The target is the co-chaperone DjlA N-terminal domain-containing protein from Thermoplasmata.

Target sequence: MTQFDDICKEFEQLDPATFGAILREKSASVLSALSAITEDEETGAQVFLDFILMSMAADGKLAEAEFNLIKPGLEAFMGQEVPFEEAKRIFNKLQLNTNENKNVVDFMVDLLGQVSPQMKIDIITVCMLICAVDGRISGKEKAWIRQLIAE

Starting minibinder: QYSLLFLLMKFMKENIKPILKYFYEEIEKLADSGGESEEKIKIVKKVDKFLLEEIEGHGLRSRERREKNKKRVKEFIEFYKNL

This is the structural model for those sequences.
Amino acid sequence: MTQFDDICKEFEQLDPATFGAILREKSASVLSALSAITEDEETGAQVFLDFILMSMAADGKLAEAEFNLIKPGLEAFMGQEVPFEEAKRIFNKLQLNTNENKNVVDFMVDLLGQVSPQMKIDIITVCMLICAVDGRISGKEKAWIRQLIAE
Amino acid sequence: QYSLLFLLMKFMKENIKPILKYFYEEIEKLADSGGESEEKIKIVKKVDKFLLEEIEGHGLRSRERREKNKKRVKEFIEFYKNL
């Protein structure tokens, strides 16, 4: 078992208050830094939310806890109420490591090469927390996080 | 020629404010149930140390990629702003 697997296990076992406190702190840090780099608060927020989106999509299996984080945005996008089962079908079709998505994923990962080491750490931490929100980080989610670390 | 991922990115951009509001509200609900703790500080320090060591272990590749891709990333950020 690697040190990475040990860290993932710790994230899977966080109590809700500790989970929320870390996520709040790191999200605030990342949004502040991204707003500064993009010189536009909305663009910075878009980049932040897209890393969250990719983390939710990493294994194509949307957890209900993940759905609850994005539900208002998804319903605004659809112009209607979206049941969890319909959101699950949408995310089941969404796969990061396909030829179709390669250019988009490569560009998002390349952005991590332009940020400070601390901001890269903070983005990766947020992504790991999102992956762990249902109490388990899957193998595909671990592969996504390792991709972010290595690039 | 847009993938499903790209379409979701575009629609999240169009709805950024309500998504952020909801995200912060959910985070605050979680954080309020327990408050600040030494456990949080210890875990963050461990994770920061681990991730820094991992990133620095790949540092040459990351640095070279950053240098080669600076123009592409600027173009992507501008595309993002106009998405």

All structures and rankings here are computed predictions, and none has been checked by experiment.

The first design carries L8I+L60G+R63E. Binder Leu8 rests against target Leu53 and Leu94, while the other two positions make no lasting contact. The ranking is essentially unchanged, so the starting binder remains the reference, the best design so far and the basis for the next. Ile8 keeps both partners, suggesting that either aliphatic shape fits.

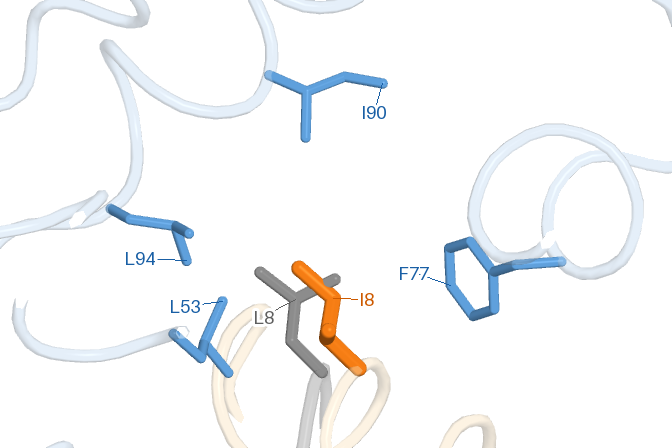
L8I beside target Leu53 and Leu94, with the old side chain gray, the new one orange and target residues blue. In every panel, a dashed line is a polar contact in that particular model; the description keeps to bonds found in a majority of the models.

In Y24F+E28D+I43V, binder Tyr24 starts against target Leu31, Glu28 pairs with target Arg24, and Ile43 only grazes the surface. The design ranks better and becomes the reference. Phe24 adds target Ser27, Asp28 keeps the salt bridge, and Val43 settles against target Leu14 and Ile22. Closer nonpolar packing may explain the gain, though no mutation can be credited alone.

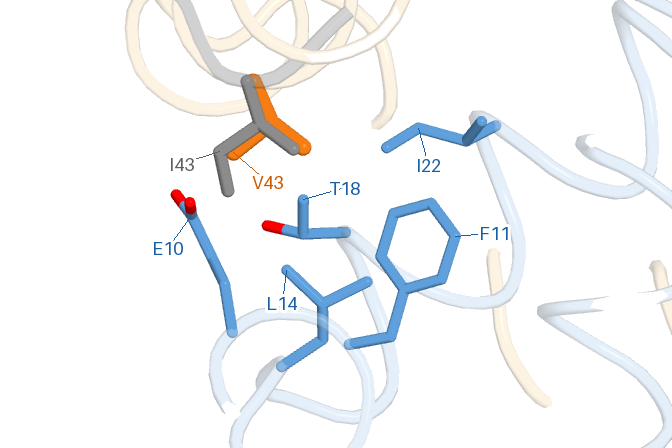
I43V among target Phe11, Leu14, Thr18 and Ile22.

I19T+R66K+K70M alters binder Ile19, which touches target Leu49, and two basic residues beside target Gln114. Predicted binding is weaker. Thr19 retains Leu49 and Met70 meets Gln114, but position 66 loses its backbone hydrogen bond to that glutamine. This loss, or a hydroxyl in nonpolar surroundings, may be responsible.

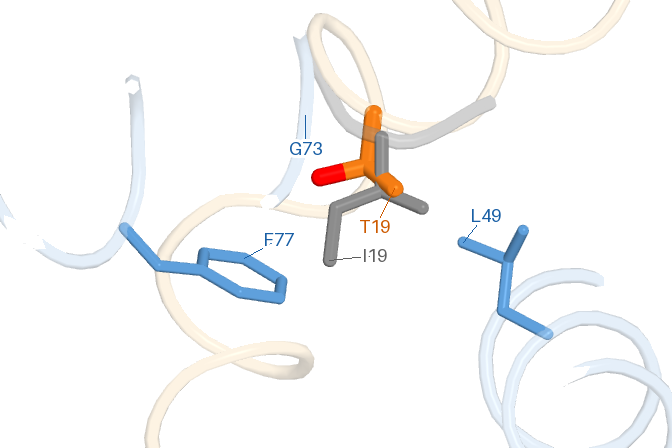
I19T near target Leu49, Gly73 and Phe77.

K17G+A31W+F76Q replaces a lysine near target Glu42, an alanine on target Gly20 and a phenylalanine against target Val104 and Phe107. It ranks lower. Trp31 reaches additional hydrophobic residues, but Gln76 loses Val104, and binder Leu30 leaves target Phe19. The added bulk apparently fails to repay the lost packing.

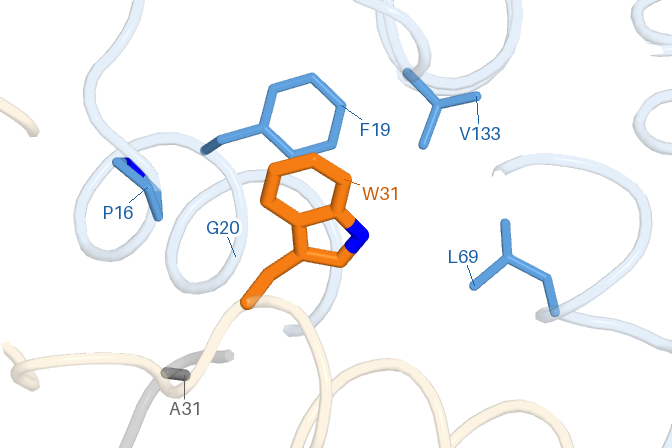
A31W near target Pro16, Phe19 and Val133, with the old binder overlaid on the new pose.

Next comes L20F+F23Q+R72E. Binder Leu20 and Phe23 occupy a hydrophobic surface around target Phe48, and Arg72 pairs with target Asp110. The design ranks far worse. Neither Phe20 nor Gln23 holds Phe48, although the glutamine hydrogen-bonds to the backbone of target Leu69, and Glu72 faces a like charge. Poorer packing and repulsion probably compound each other.

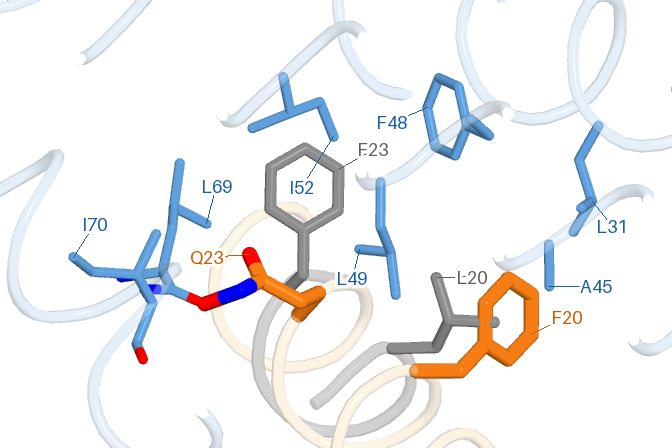
L20F and F23Q among target Leu31, Phe48, Leu49 and Leu69.

L4A+F50Y+L52M changes binder Leu4, on target Ile90, Lys93 and Leu94; Phe50, at the target's N-terminal helix; and Leu52, on target Ile121. Predicted binding holds steady. Ala4 keeps only Leu94, Tyr50 preserves the ring's contacts, and Met52 adds target Pro117. The wider reach of Leu4 seems dispensable in this combination.

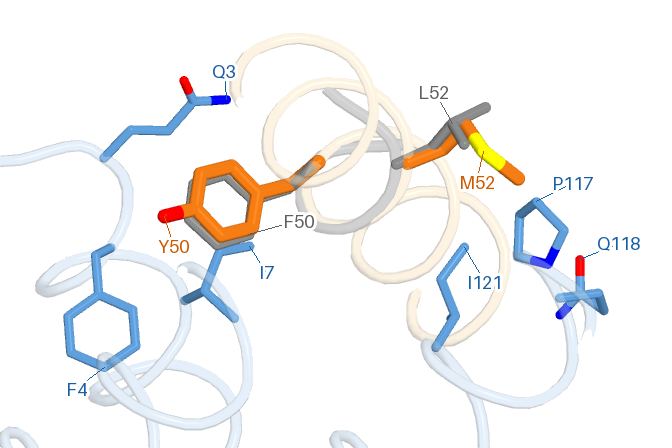
F50Y and L52M with target Phe4, Ile7, Pro117 and Ile121.

L4Y+L8M+L51E replaces two leucines near target Ile90 and Leu94, and a third nestled among target Ile121, Ile124 and Ile149. Together these mutations are expected to hurt. Tyr4 and Met8 both lose Ile90, while Glu51 gives up Ile149 and hydrogen-bonds to target Thr125. That bond may not offset the cost of stripping water from a carboxylate among isoleucines.

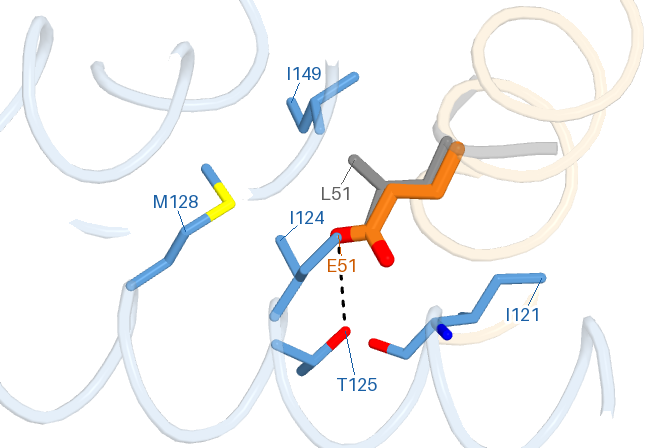
L51E beside target Ile121, Ile124, Thr125 and Ile149.

In K46S+K70R+F76D, binder Lys46 initially pairs with target Glu10, Lys70 brushes target Gln114, and Phe76 covers target Val104 and Phe107. The result ranks worse. Ser46 loses the salt bridge, and Asp76, despite a hydrogen bond to Gln114, leaves Val104 and sits near target Asp110. An acid probably suits this hydrophobic, acid-edged patch poorly.

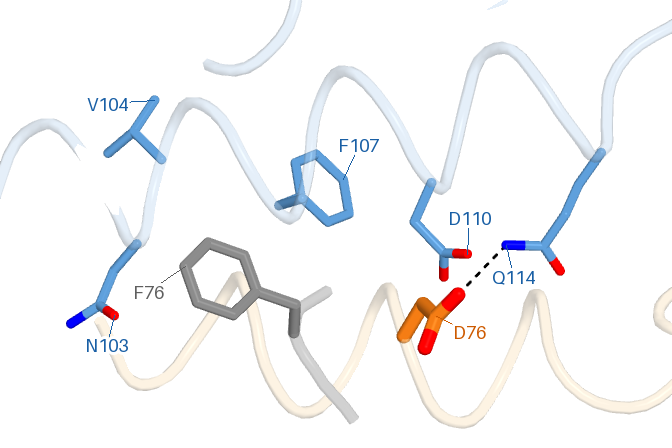
F76D with target Val104, Phe107, Asp110 and Gln114.

L4Y+E26W+R61M involves binder Leu4 near target Leu94, Glu26 against target Leu69 and Pro72, and a loop arginine with no regular partner. Predicted binding is stronger, making this the new reference. Trp26 lodges among target Phe19, Leu23, Ala65 and Val133, Tyr4 gains target Phe77, and Met61 makes only glancing contact. Burial of the indole is a plausible cause, especially as L4Y also appeared in a weaker design, but its effect is not isolated.

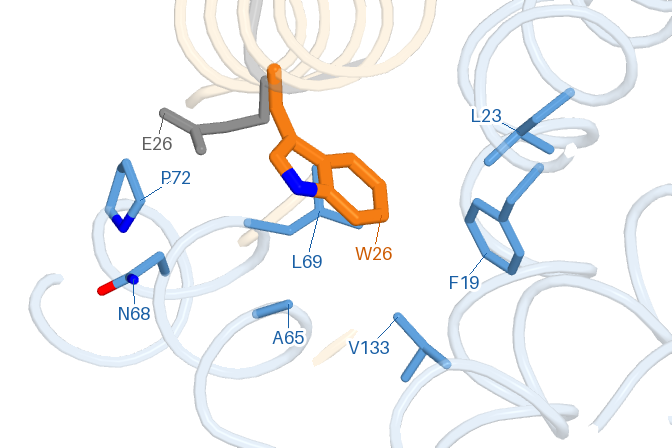
E26W among target Phe19, Leu23, Ala65, Leu69 and Val133.

S3G+K40N+V73M acts on a serine hydrogen-bonded to target Asn101, a lysine paired with target Glu25, and a valine against target Asp110 and Leu111. It ranks below the reference. Asn40 bonds to target Thr18 and Met73 reaches target Ile37, but the original hydrogen bond and salt bridge disappear, which may outweigh those gains.

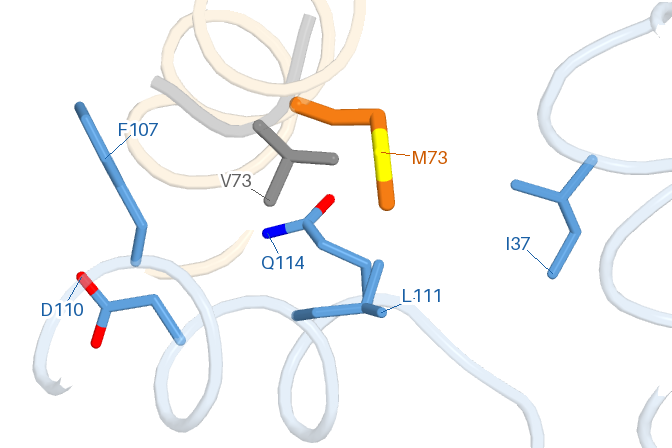
V73M near target Ile37, Asp110, Leu111 and Gln114.

With D32M+I55Y+Y80L, the affected contacts are a salt bridge to target Arg24, packing against target Lys120, and the hold of binder Tyr80 on target Gln46, Val47, Asp50 and Phe107. Predicted binding weakens. Tyr55 adds target Pro117, but Met32 disengages and Leu80 makes only a backbone hydrogen bond to Gln46. Losing the tyrosine's packing and its hydrogen bond to Asp50 probably contributes.

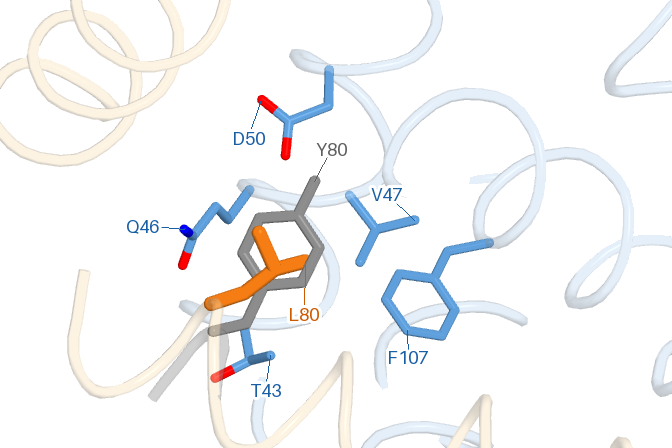
Y80L beside target Gln46, Val47, Asp50 and Phe107.

Y22L+A31W+Y80R revisits binder Tyr80, along with Tyr22, on target Asn68 and Leu69, and Ala31, on target Gly20 and Ala21. The design ranks lower. Arg80 forms a salt bridge with target Asp50 but abandons target Val47 and Phe107, and Leu22 shifts to target Pro72. Trp31 meets target Arg24, which loses its pairing with binder Asp32. The new contacts seem a poor exchange for the old.

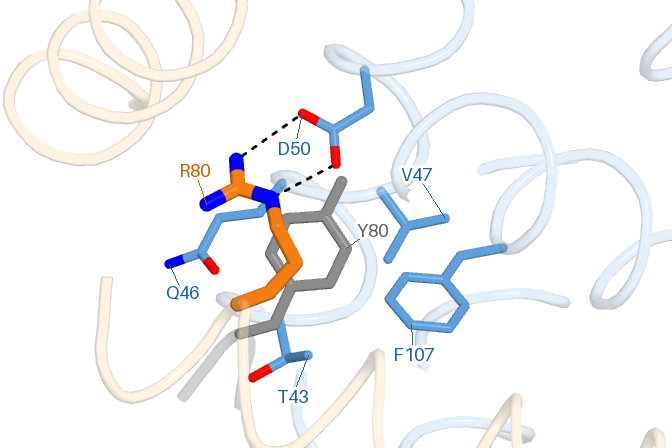
Y80R with target Gln46, Val47, Asp50 and Phe107.

L20Y+V47I+I55A changes binder Leu20, on target Phe48 and Leu49; Val47, on target Ile7 and Phe11; and Ile55, on target Lys120. The combination is expected to hurt. Tyr20 moves to target Leu31 and Ala45, Ile47 loses Ile7, and Ala55 scarcely reaches the target. Both aromatic replacements at position 20 lose Phe48, suggesting that leucine's shape fits better.

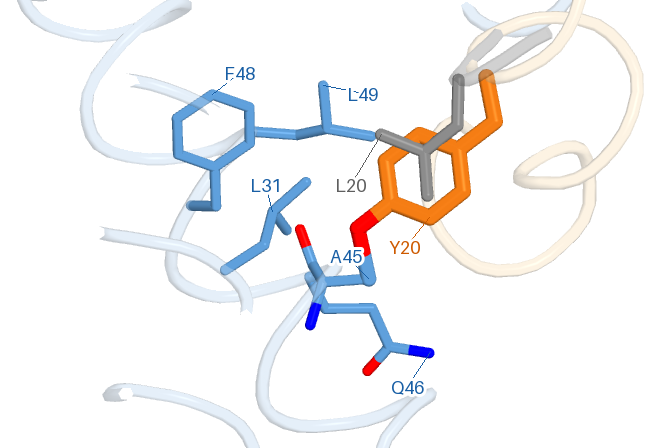
L20Y among target Leu31, Ala45, Phe48 and Leu49.

In I19V+N69Y+F76P, binder Ile19 initially spans target Leu49, Leu69 and Pro72, Asn69 touches target Asp110, and Phe76 lies on target Val104 and Phe107. This design ranks worse. Tyr69 finds no new partner, Val19 keeps only Leu49, and Pro76 only Phe107. Besides covering less surface, proline may distort the binder's third helix.

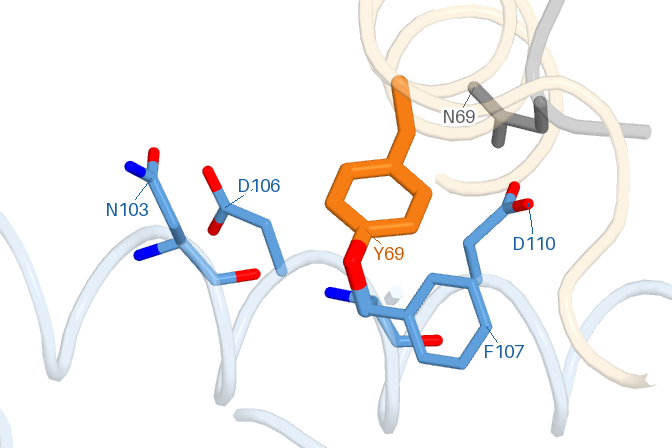
N69Y near target Phe107 and Asp110, with the old binder overlaid on the new pose.

K13R+H58N+F76M alters a lysine on target Gln46, a histidine on target Ala150, and binder Phe76 again. The design ranks level with the reference, which stays. Arg13 forms salt bridges with target Asp40 and Glu42, Asn58 hydrogen-bonds to the target's backbone, and Met76 retains target Phe107. Methionine may be tolerated because it is hydrophobic and suits a helix. The contacts do not explain why the added polar bonds bring no net gain.

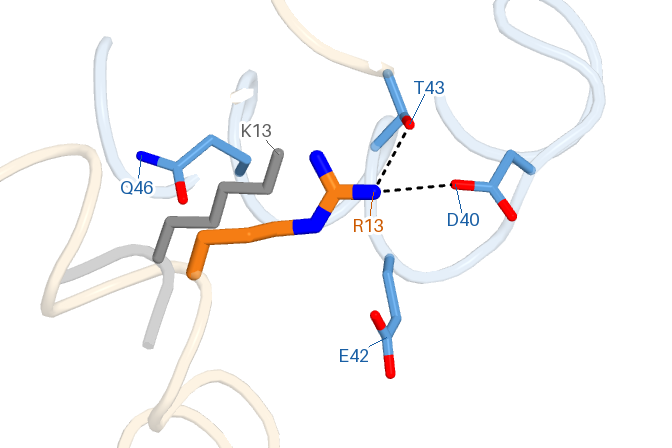
K13R beside target Asp40, Glu42, Thr43 and Gln46.

L5A+L30P+I55V replaces binder Leu5, on target Leu53, Met54 and Asn101; Leu30, on target Pro16 and Phe19; and Ile55, on target Lys120. Predicted binding is much weaker. Val55 remains engaged, but Ala5 keeps only Asn101 and Pro30 loses both partners. The first helix probably suffers from losing anchors at both ends, perhaps worsened by proline's missing backbone hydrogen-bond donor.

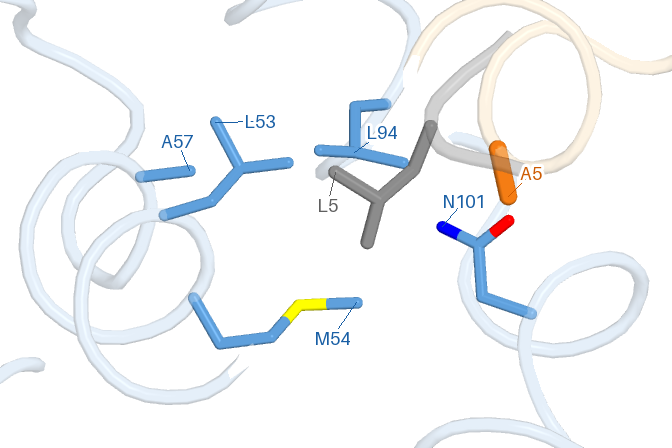
L5A with target Leu53, Met54 and Asn101.

G35W+V47I+I77Q concerns a loop glycine near target Ala17, the valine on target Ile7 and Phe11, and an isoleucine against target Thr38 and Phe107. It ranks lower. Trp35 gains no firm contact, Ile47 again loses Ile7, and Gln77 trades its packing for a hydrogen bond to the Thr38 backbone. Reduced nonpolar contact is a likely cause.

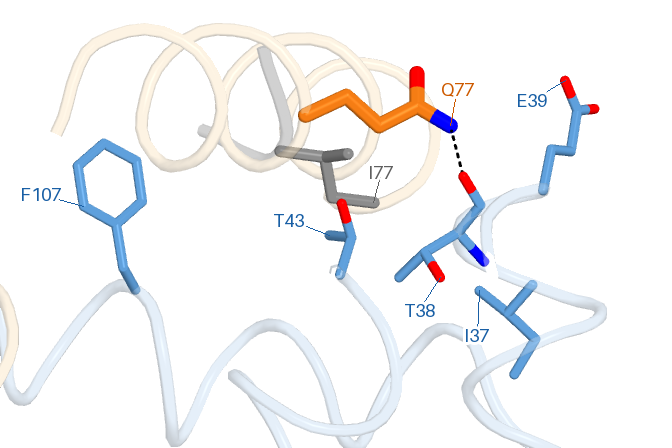
I77Q near target Ile37, Thr38 and Phe107.

In I16M+K46N+Y80H, binder Ile16 starts against target Glu42 and Gln46, Lys46 pairs with target Glu10, and Tyr80 bonds to target Asp50. Predicted binding is about the same, and the reference stands. Met16 adds target Ala45 and Leu49, Asn46 loses the salt bridge, and His80 hydrogen-bonds to both Gln46 and Asp50. A polar ring may suffice at position 80, although gains and losses could simply cancel.

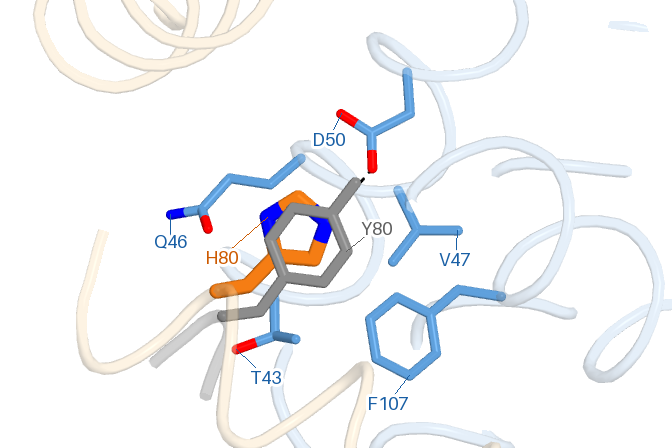
Y80H beside target Gln46, Val47 and Asp50.

Y4F+L30A+D48Y changes binder Tyr4, on target Phe77 and Leu94; Leu30, on target Pro16 and Phe19; and Asp48, paired with target Lys26 but close to target Asp122. The design ranks worse. Phe4 shifts to target Ile90, Ala30 loses Phe19, and Tyr48 exchanges its charged neighbors for target Gln118 and Ile121. Lost packing and the broken salt bridge may outweigh any relief from repulsion.

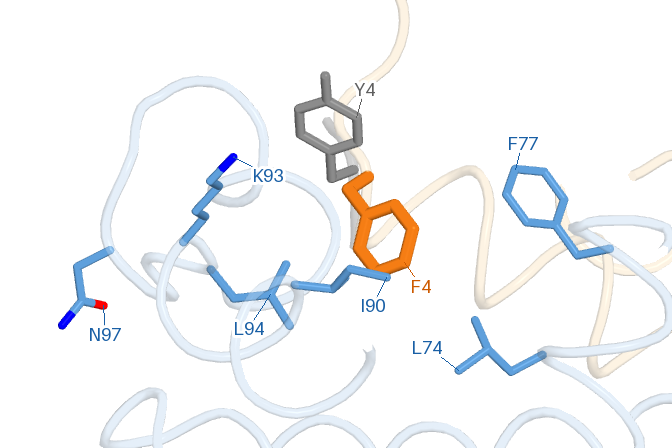
Y4F among target Phe77, Ile90 and Leu94.

The best design overall combines Y24F+E28D+I43V with L4Y+E26W+R61M. It ranks higher than the starting binder, and its interface is predicted with confidence.

Final sequence: QYSYLFLLMKFMKENIKPILKYFFEWIDKLADSGGESEEKIKVVKKVDKFLLEEIEGHGLMSRERREKNKKRVKEFIEFYKNL

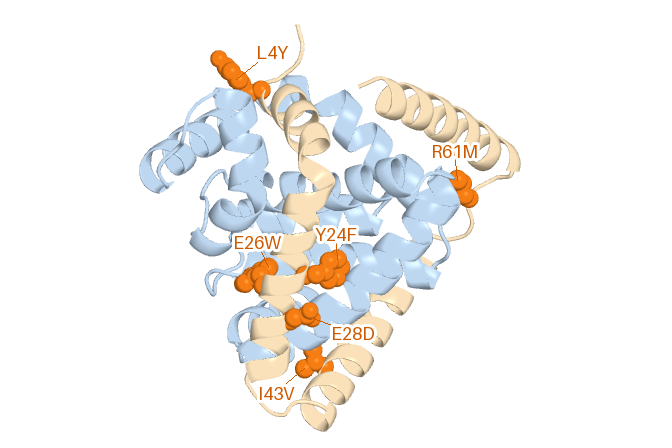
The final complex, with the target pale blue, the binder pale orange and side chains that differ from the start as orange spheres.

The predictions favor a binder that covers this target's hydrophobic patches with well-fitted side chains, though each positional preference is inferred from grouped mutations. The binder's first helix carries much of the interface through aliphatic Leu5, Ile19, Leu20 and Leu30 and aromatic Phe23, Phe24 and Trp26. Its second helix favors valines at 43 and 47 and leucine at 51. Its third favors hydrophobic, helix-compatible residues at 76 and 77, and a hydrogen-bonding ring at 80 facing target Asp50. Around these patches, the favored design sets acids against target Arg24 and Lys26, and bases against target Glu25 and Asp110.

The predictions argue against prolines at helical binder positions 30 and 76, truncated hydrophobic anchors, aromatic bulk at 20 or 31, and acids beside target Asp110 or within the target's isoleucine cluster. They generally favor keeping nonpolar packing over trading it for a new hydrogen bond.